User: The target is a helix-turn-helix domain protein from an unclassified Candidatus Hydrogenedentes organism, and the binder is a nanobody.

Target: MEKLIDVREVAKVLGVSTRKVWAMRDAGYMPMPVKLGGSVRWLESALSEWLRNGAPDCRKMKGGQYGR

Starting nanobody: QVQLQESGGGLVMTGGSLRLSCAVSGRTSSILAMAWFRQAPGKEREFVSGMMVGSGFTYSADSVKDRFTISRDKTKNTVYLQMNSLKPEDTAVYYCAAKLRDDDFFSLRLNNIDYWGQGTQVTVSS

Backbone model:
């Protein structure tokens, strides 16, 4: 089952503020979120994939391979 | 400022289990993530398993995710790697690693490891 998490859960996972999560998203450093209605969410599996690759700067990655 | 000491390595038969320990000392409050890496003979050091220290969220390489589990005992300042169903290809020197929080507001840079342990040898025989 694909789990979707909001900015507060992402911040908790990463040990950073929600402000930093938004800053990283806005600068393109994080995996692409999904929009559900007016909500912004992330797939937990995409976050996990990003972390195991060293939380790379997603602007520098060609193809943006997440979830593999 | 942070010292990491691995233990628990050794010789084990295929299919067996080992638990590695990493004793963490020094200024541990600045640690963002703890991880295990390994280096097999003739190969580059590779990521095995990691944990975001604040939340306990874990993430592991696909090759080990069903067999290896990272965990932490906060009361002992110790990080563990439980390795089950060991295979000869798991033979390597295993390193404990710590990533500190830094001032980079826009990225985490988890592969820029700040402190490494000295390593512990794991050998899996047929």
């Amino acid at each position: 089952m694909e789990k979707l998490i909001d900015v507060r859960e992402v911040a908790k996972v990463l040990g950073v503020s929600t402000r930093k999560v938004w800053a990283m998203r806005d600068a393109g450093y994080m995996p692409m979120p999904v929009k559900l209605g007016g909500s912004v969410r992330w797939l937990e599996s995409a976050l996990s994939e990003w972390l195991r690759n060293g939380a790379p700067d997603c602007r520098k990655m060609k193809g943006g391979q997440y979830g593999r | 400022q942070v010292q990491l000491q691995e233990s628990g390595g050794g010789l084990v038969m295929t299919g067996g289990s080992l638990r590695l320990s990493c004793a963490v000392s020094g200024r541990t409050s600045s640690i963002l993530a703890m991880a295990w890496f390994r280096q097999a003979p003739g190969k580059e050091r590779e990521f095995v398993s990691g944990m975001m220290v604040g939340s306990g969220f874990t993430y592991s390489a696909d090759s080990v995710k069903d067999r290896f589990t990272i965990s932490r005992d906060k009361t002992k300042n110790t990080v563990y790697l439980q390795m089950n169903s060991l295979k000869p290809e798991d033979t390597a020197v295993y390193y404990c690693a710590a990533k500190l929080r830094d001032d980079d507001f826009f990225s985490l840079r988890l592969n820029n490891i700040d402190y490494w342990g000295q390593g512990t040898q794991v050998t899996v025989s047929s």

Where is the site?

Advisor: It spans target helix residues, including Val13, Leu14, Lys20, Met24, Trp50, Leu51 and Arg52, and loop residues such as Tyr29, Gly54 and Ala55. Numbering is sequential along each chain, without an antibody scheme. All structures and binding changes here are computed, not measured.

User: Substitutions are always in the nanobody, and the partners I name are the target's. Each round faces the best design so far, the reference. In CDR3, Phe105 touches Arg19, Lys20 and Ala23, while Phe106 touches Ala23, Ala27 and Tyr29. Claim: leucine in place of Phe105, with tyrosine in place of Phe106, makes a better binder. Agree or disagree?

Advisor: Agree, it is predicted to bind better and becomes the reference. Leu105 grazes Lys20 and Ala23, and Tyr106 keeps only Ala23. The thinner contacts don't explain the gain.

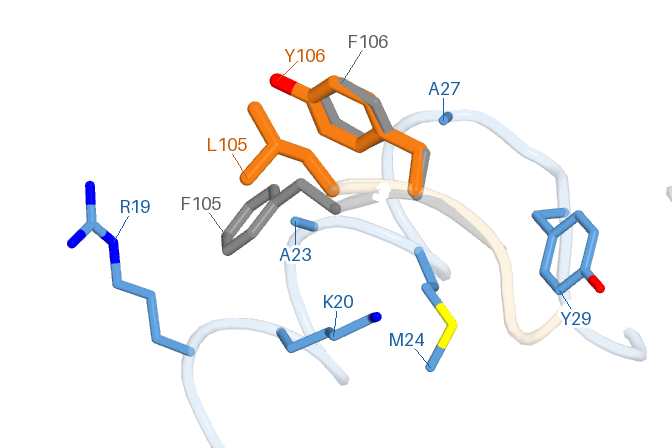
Leucine at 105 and tyrosine at 106 near Arg19, Lys20 and Ala23, with old side chains gray, new ones orange and target residues blue. Only one of the repeated predictions is pictured each time, with dashes for its possible hydrogen bonds; the text goes by what most predictions agree on, which may be fewer bonds.

User: In CDR3, Leu110 lies against Leu51, Gly54 and Ala55, and Asn111 brushes Gly54. Is binding better with threonine in place of Leu110 and leucine in place of Asn111?

Advisor: No, far worse in the prediction, with no reliable pose. Threonine may be too short and polar for that patch, though the substitutions can't be separated.

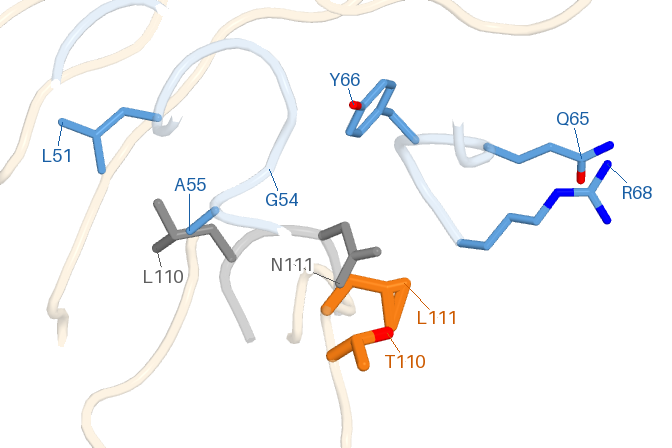
Threonine at 110 and leucine at 111, overlaid on the reference pose near Leu51, Gly54 and Ala55.

User: CDR3's Ser107 touches Tyr29 and makes a backbone hydrogen bond with Lys20. Leu108 makes one with Tyr29 and nestles among Leu14, Met24, Trp50 and Ala55. With asparagine in place of Ser107 and methionine in place of Leu108, does it bind less well?

Advisor: Yes, less well, as modelled. Asn107 keeps Tyr29, Met108 keeps Leu14 and Trp50, and binder Tyr106 gains Ala27. Both hydrogen bonds vanish, plausibly loosening the loop.

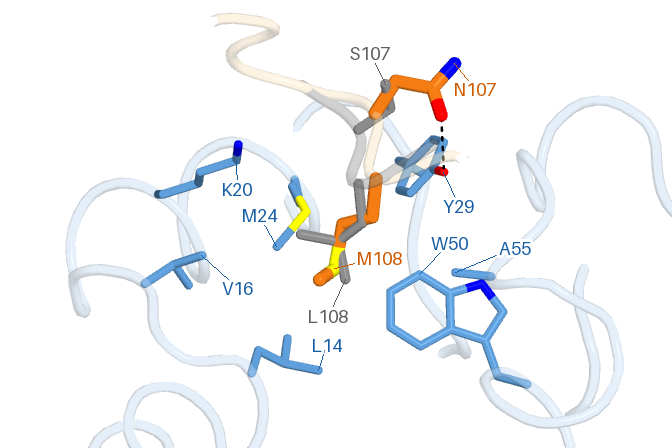
Asparagine at 107 and methionine at 108 near Leu14, Lys20, Tyr29 and Trp50.

User: CDR2's Tyr59 rests on Leu51 and Arg52, and Leu110 also touches Leu51. Rank histidine in place of Tyr59, plus lysine in place of Leu110, against the reference.

Advisor: The reference is predicted to bind far more strongly. The variant has no dependable placement, perhaps because both substitutions bring polar groups to greasy Leu51.

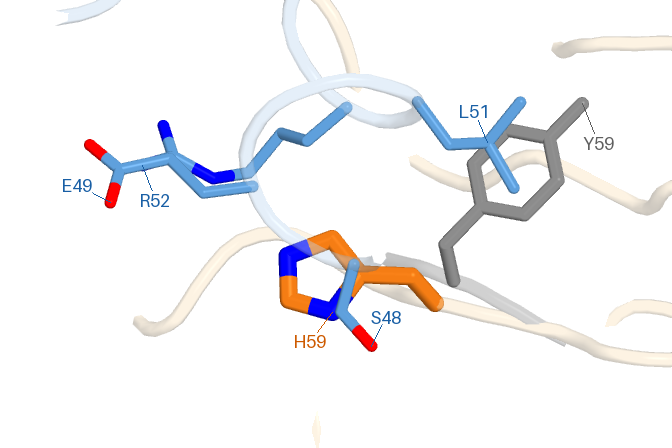
Histidine at 59 near Leu51 and Arg52.

User: CDR2's Phe57 covers Val13, Glu44, Ser48 and Leu51, while Tyr106 touches Ala23. Tell me whether leucine in place of Phe57, with phenylalanine in place of Tyr106, affects binding.

Advisor: It seems to: predicted binding weakens greatly, and the pose becomes uncertain. The starting design accommodates Phe106, so losing the broad ring at 57 is the likelier cause.

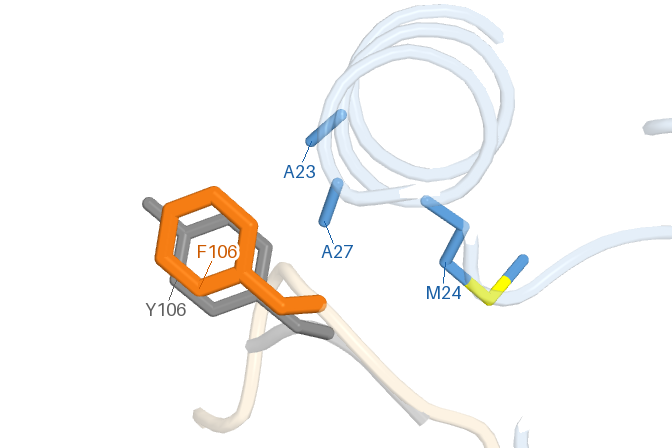
Phenylalanine at 106 near Ala23, Met24 and Ala27.

User: CDR2's Met52 sits against Val13, Leu14 and Leu51. Does tryptophan in place of Met52 make the association less stable?

Advisor: Yes, much less stable in the model, with no convincing pose. A bulky, rigid ring probably can't fit where flexible methionine does.

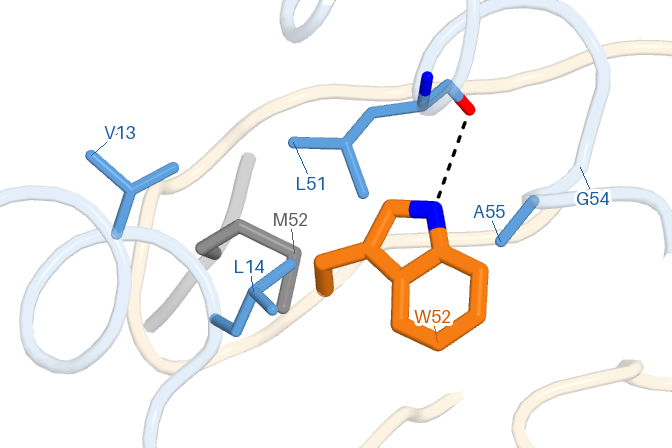
Tryptophan at 52 near Val13, Leu14 and Leu51.

User: Leu108 fills the space among Leu14, Met24, Trp50 and Ala55. Claim: asparagine in place of Leu108 makes a better binder. Agree?

Advisor: Disagree; it is predicted to bind far worse, without settling into a pose. Asparagine is roughly leucine's size, so burying its polar amide in a hydrophobic pocket is the likely cost.

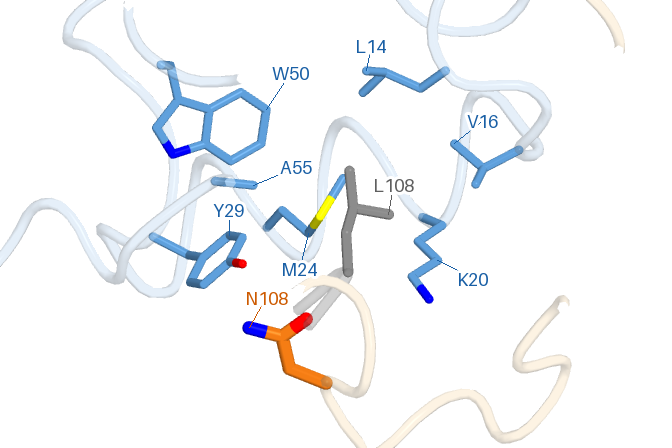
Asparagine at 108, overlaid on the reference pose near Leu14, Met24 and Trp50.

User: Asn111 only skims Gly54. Is binding better with glutamate in place of Asn111?

Advisor: No, the prediction is worse. Glu111 also skims Gly54, and binder Tyr106 gains Ala27. These contacts don't explain the loss, though an unpaired charge might.

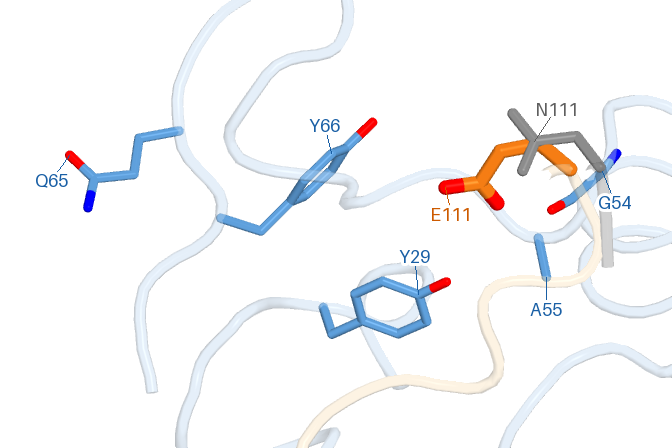
Glutamate at 111 near Gly54 and Ala55.

User: Leu108 still occupies its pocket and bonds to Tyr29. Does the variant with isoleucine in place of Leu108 bind less well?

Advisor: No, it is predicted to bind better and becomes the reference. Ile108 keeps the bond, Trp50 and Ala55 but loses Leu14 and Met24, while binder Arg109 gains packing against Tyr29. Isoleucine retains leucine's size and greasiness, and its branching may seat the loop better.

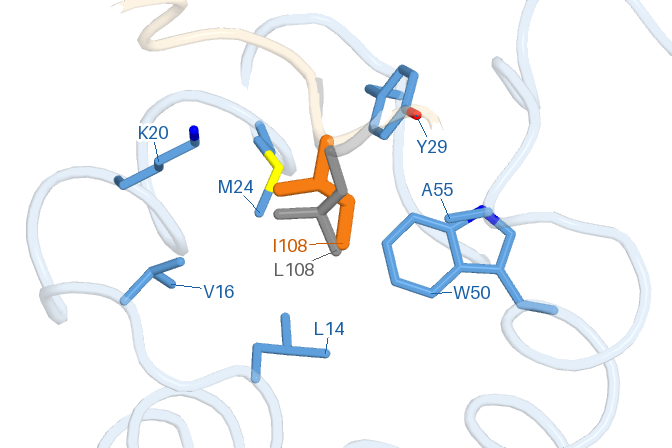
Isoleucine at 108 near Leu14, Met24, Tyr29, Trp50 and Ala55.

User: CDR3's Asp104 makes a backbone hydrogen bond with Lys20. Leu110 bonds backbone to backbone with Gly54, beside Leu51 and Ala55. Rank serine in place of Asp104, plus phenylalanine in place of Leu110, against the reference.

Advisor: The reference is far stronger in the prediction, and the variant's placement is unresolved. The ring may crowd Gly54, or losing a negative charge near Lys20 may hurt.

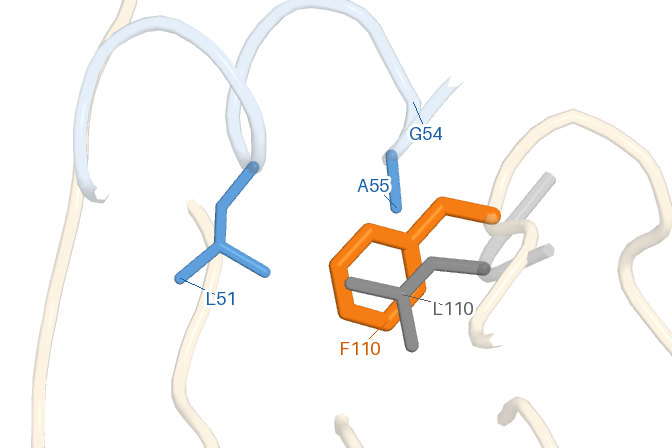
Phenylalanine at 110 near Leu51, Gly54 and Ala55.

User: Asp104 bonds to Lys20, and Ile108 bonds to Tyr29 while touching Trp50 and Ala55. Tell me whether asparagine in place of Asp104, with valine in place of Ile108, affects binding.

Advisor: It seems to: modelled binding weakens sharply. Asn104 keeps its bond, but Val108 retains only Trp50. Binder Arg109 loses its bond and packing with Tyr29, and no longer lies near target Lys60. Valine may underfill the pocket, though the lost charge could contribute.

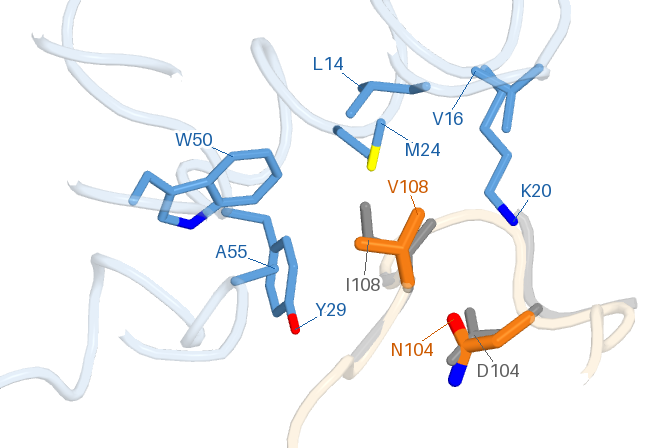
Asparagine at 104 and valine at 108 near Lys20, Tyr29 and Trp50.

User: CDR3's Arg109 leans on Tyr29, makes a backbone hydrogen bond with it, and sits near the similarly charged Lys60. Asn111 touches Gly54. Do lysine in place of Arg109 and phenylalanine in place of Asn111 make the association less stable?

Advisor: No, the computed association becomes more stable, and this becomes the reference. Lys109 keeps only the bond, Phe111 covers Asn53 and Gly54, and binder Ile108 loses Trp50. Less repulsion from Lys60, wider packing, or both could be responsible.

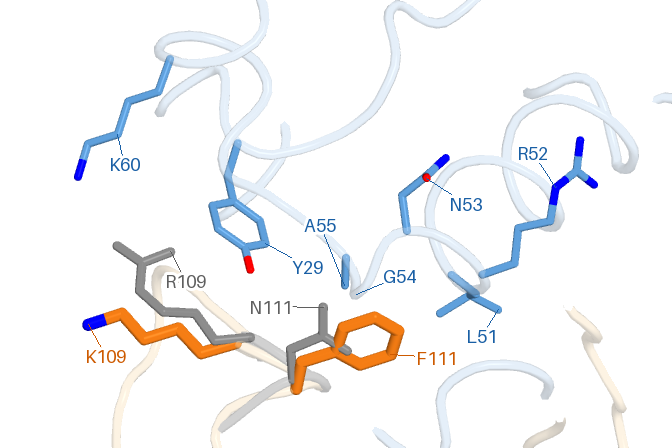
Lysine at 109 and phenylalanine at 111 near Tyr29, Asn53, Gly54 and Lys60.

User: CDR1's Leu32 touches Gly15, and Leu110 still meets Leu51, Gly54 and Ala55. Claim: lysine in place of Leu32, with phenylalanine in place of Leu110, makes a better binder. Agree?

Advisor: Disagree; predicted binding is far worse, with no trustworthy pose. Phe110 now appears in two such variants, suggesting crowding, although it is never tested alone.

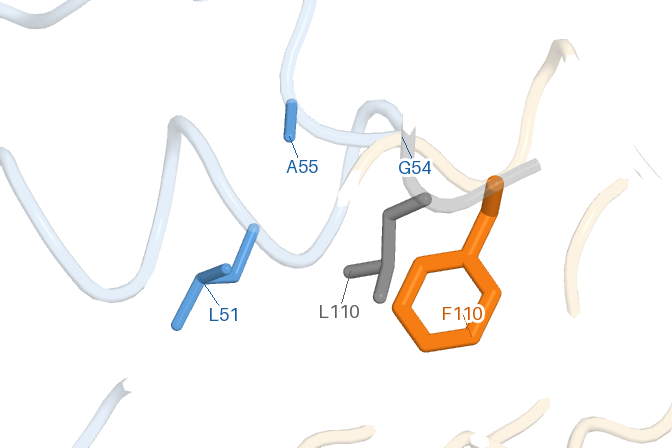
Phenylalanine at 110 beside Leu51, Gly54 and Ala55.

User: Ile108 now touches Leu14, Met24 and Ala55, and Leu110 holds Leu51, Gly54 and Ala55. Is binding better with tryptophan in place of Ile108 and serine in place of Leu110?

Advisor: No, it is expected to be far worse, and no clear pose emerges. Tryptophan probably overfills the pocket, while serine may leave Leu51 uncovered.

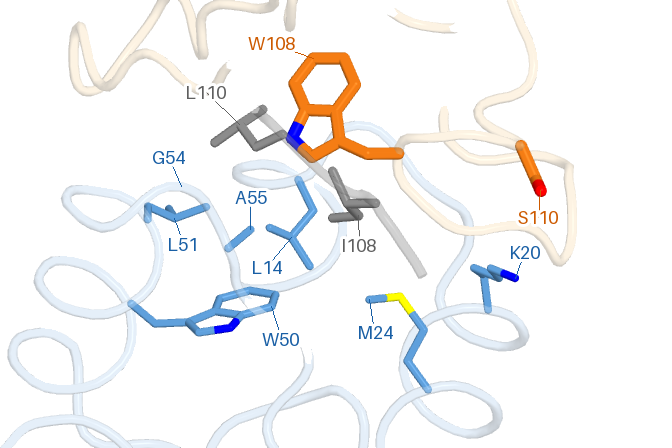
Tryptophan at 108 and serine at 110 near Leu14, Met24, Trp50 and Leu51.

User: Tyr59 rests on Leu51 and Arg52, while Ser107 bonds to Lys20 and touches Tyr29. With glutamine in place of Tyr59 and isoleucine in place of Ser107, does it bind less well?

Advisor: Yes, far less well in the model, which can't place it reliably. Losing the aromatic surface or adding bulk at 107 could each account for that.

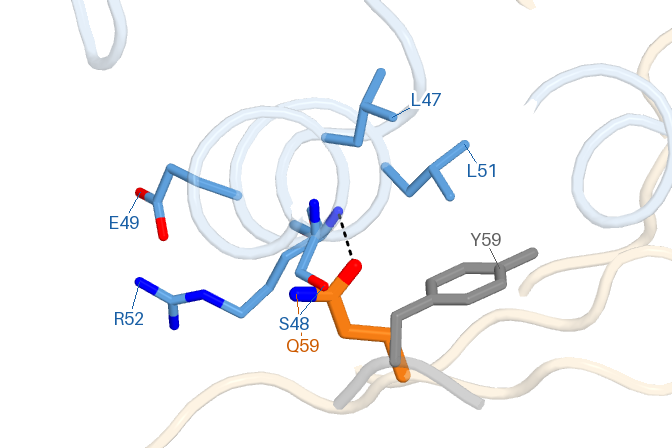
Glutamine at 59 near Ser48, Leu51 and Arg52.

User: CDR3's Asp102 forms a salt bridge with Lys20, and Ile108 sits against Leu14, Met24 and Ala55. Rank glutamate in place of Asp102, plus lysine in place of Ile108, against the reference.

Advisor: The reference is predicted to be far stronger, and the variant lacks a credible pose. Glutamate preserves the charge, so burying lysine in the hydrophobic pocket is the likelier problem.

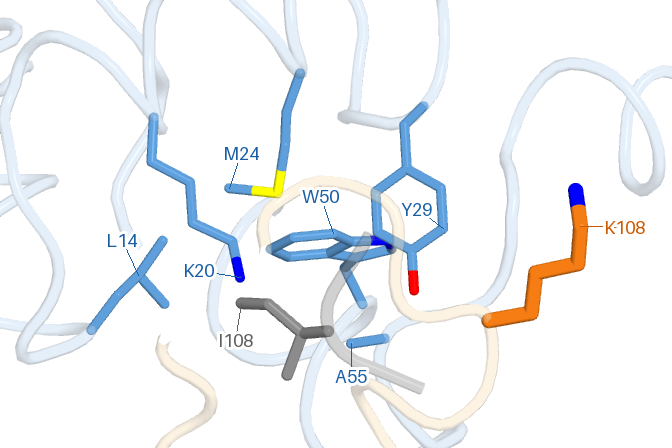
Lysine at 108, overlaid on the reference pose near Leu14, Met24 and Trp50.

User: Which design is best overall?

Advisor: The one carrying Leu105, Tyr106, Ile108, Lys109 and Phe111. It is predicted to bind far better than the start, with a confidently modelled interface.

Its sequence: QVQLQESGGGLVMTGGSLRLSCAVSGRTSSILAMAWFRQAPGKEREFVSGMMVGSGFTYSADSVKDRFTISRDKTKNTVYLQMNSLKPEDTAVYYCAAKLRDDDLYSIKLFNIDYWGQGTQVTVSS

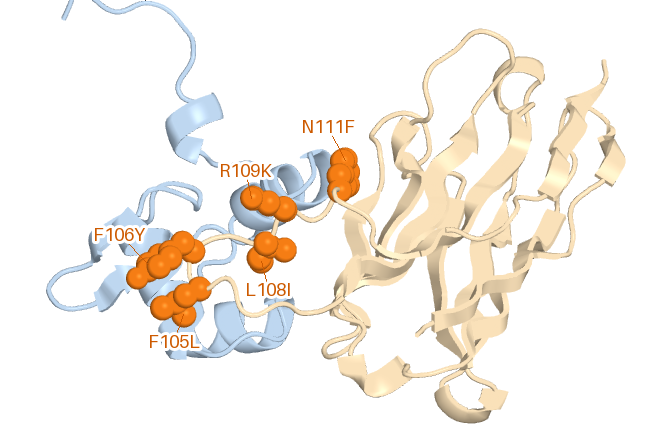
The whole final complex, with the target pale blue, the binder pale orange and side chains that differ from the start as orange spheres.

User: What does this target want from a binder?

Advisor: The predictions favor a closely fitted hydrophobic core. Binder position 108 needs a medium-sized aliphatic side chain, with isoleucine best among those tried. Around target Leu51, they favor keeping flexible Met52, aromatic Phe57 and Tyr59, and Leu110, although the last three only ever change alongside another residue.

At the rim, the favored design pairs binder Asp102 with target Lys20 and binder Asp62 with target Arg52. It keeps small Ser107 and the backbone hydrogen bonds to target Lys20, Tyr29 and Gly54. Leu105 with Tyr106, and Lys109 with Phe111, are supported only as pairs.

The predictions disfavor tryptophan at 52, asparagine at 108 and glutamate at 111, each tested alone. Less directly, they argue against charged, oversized or undersized side chains at 108 and 110.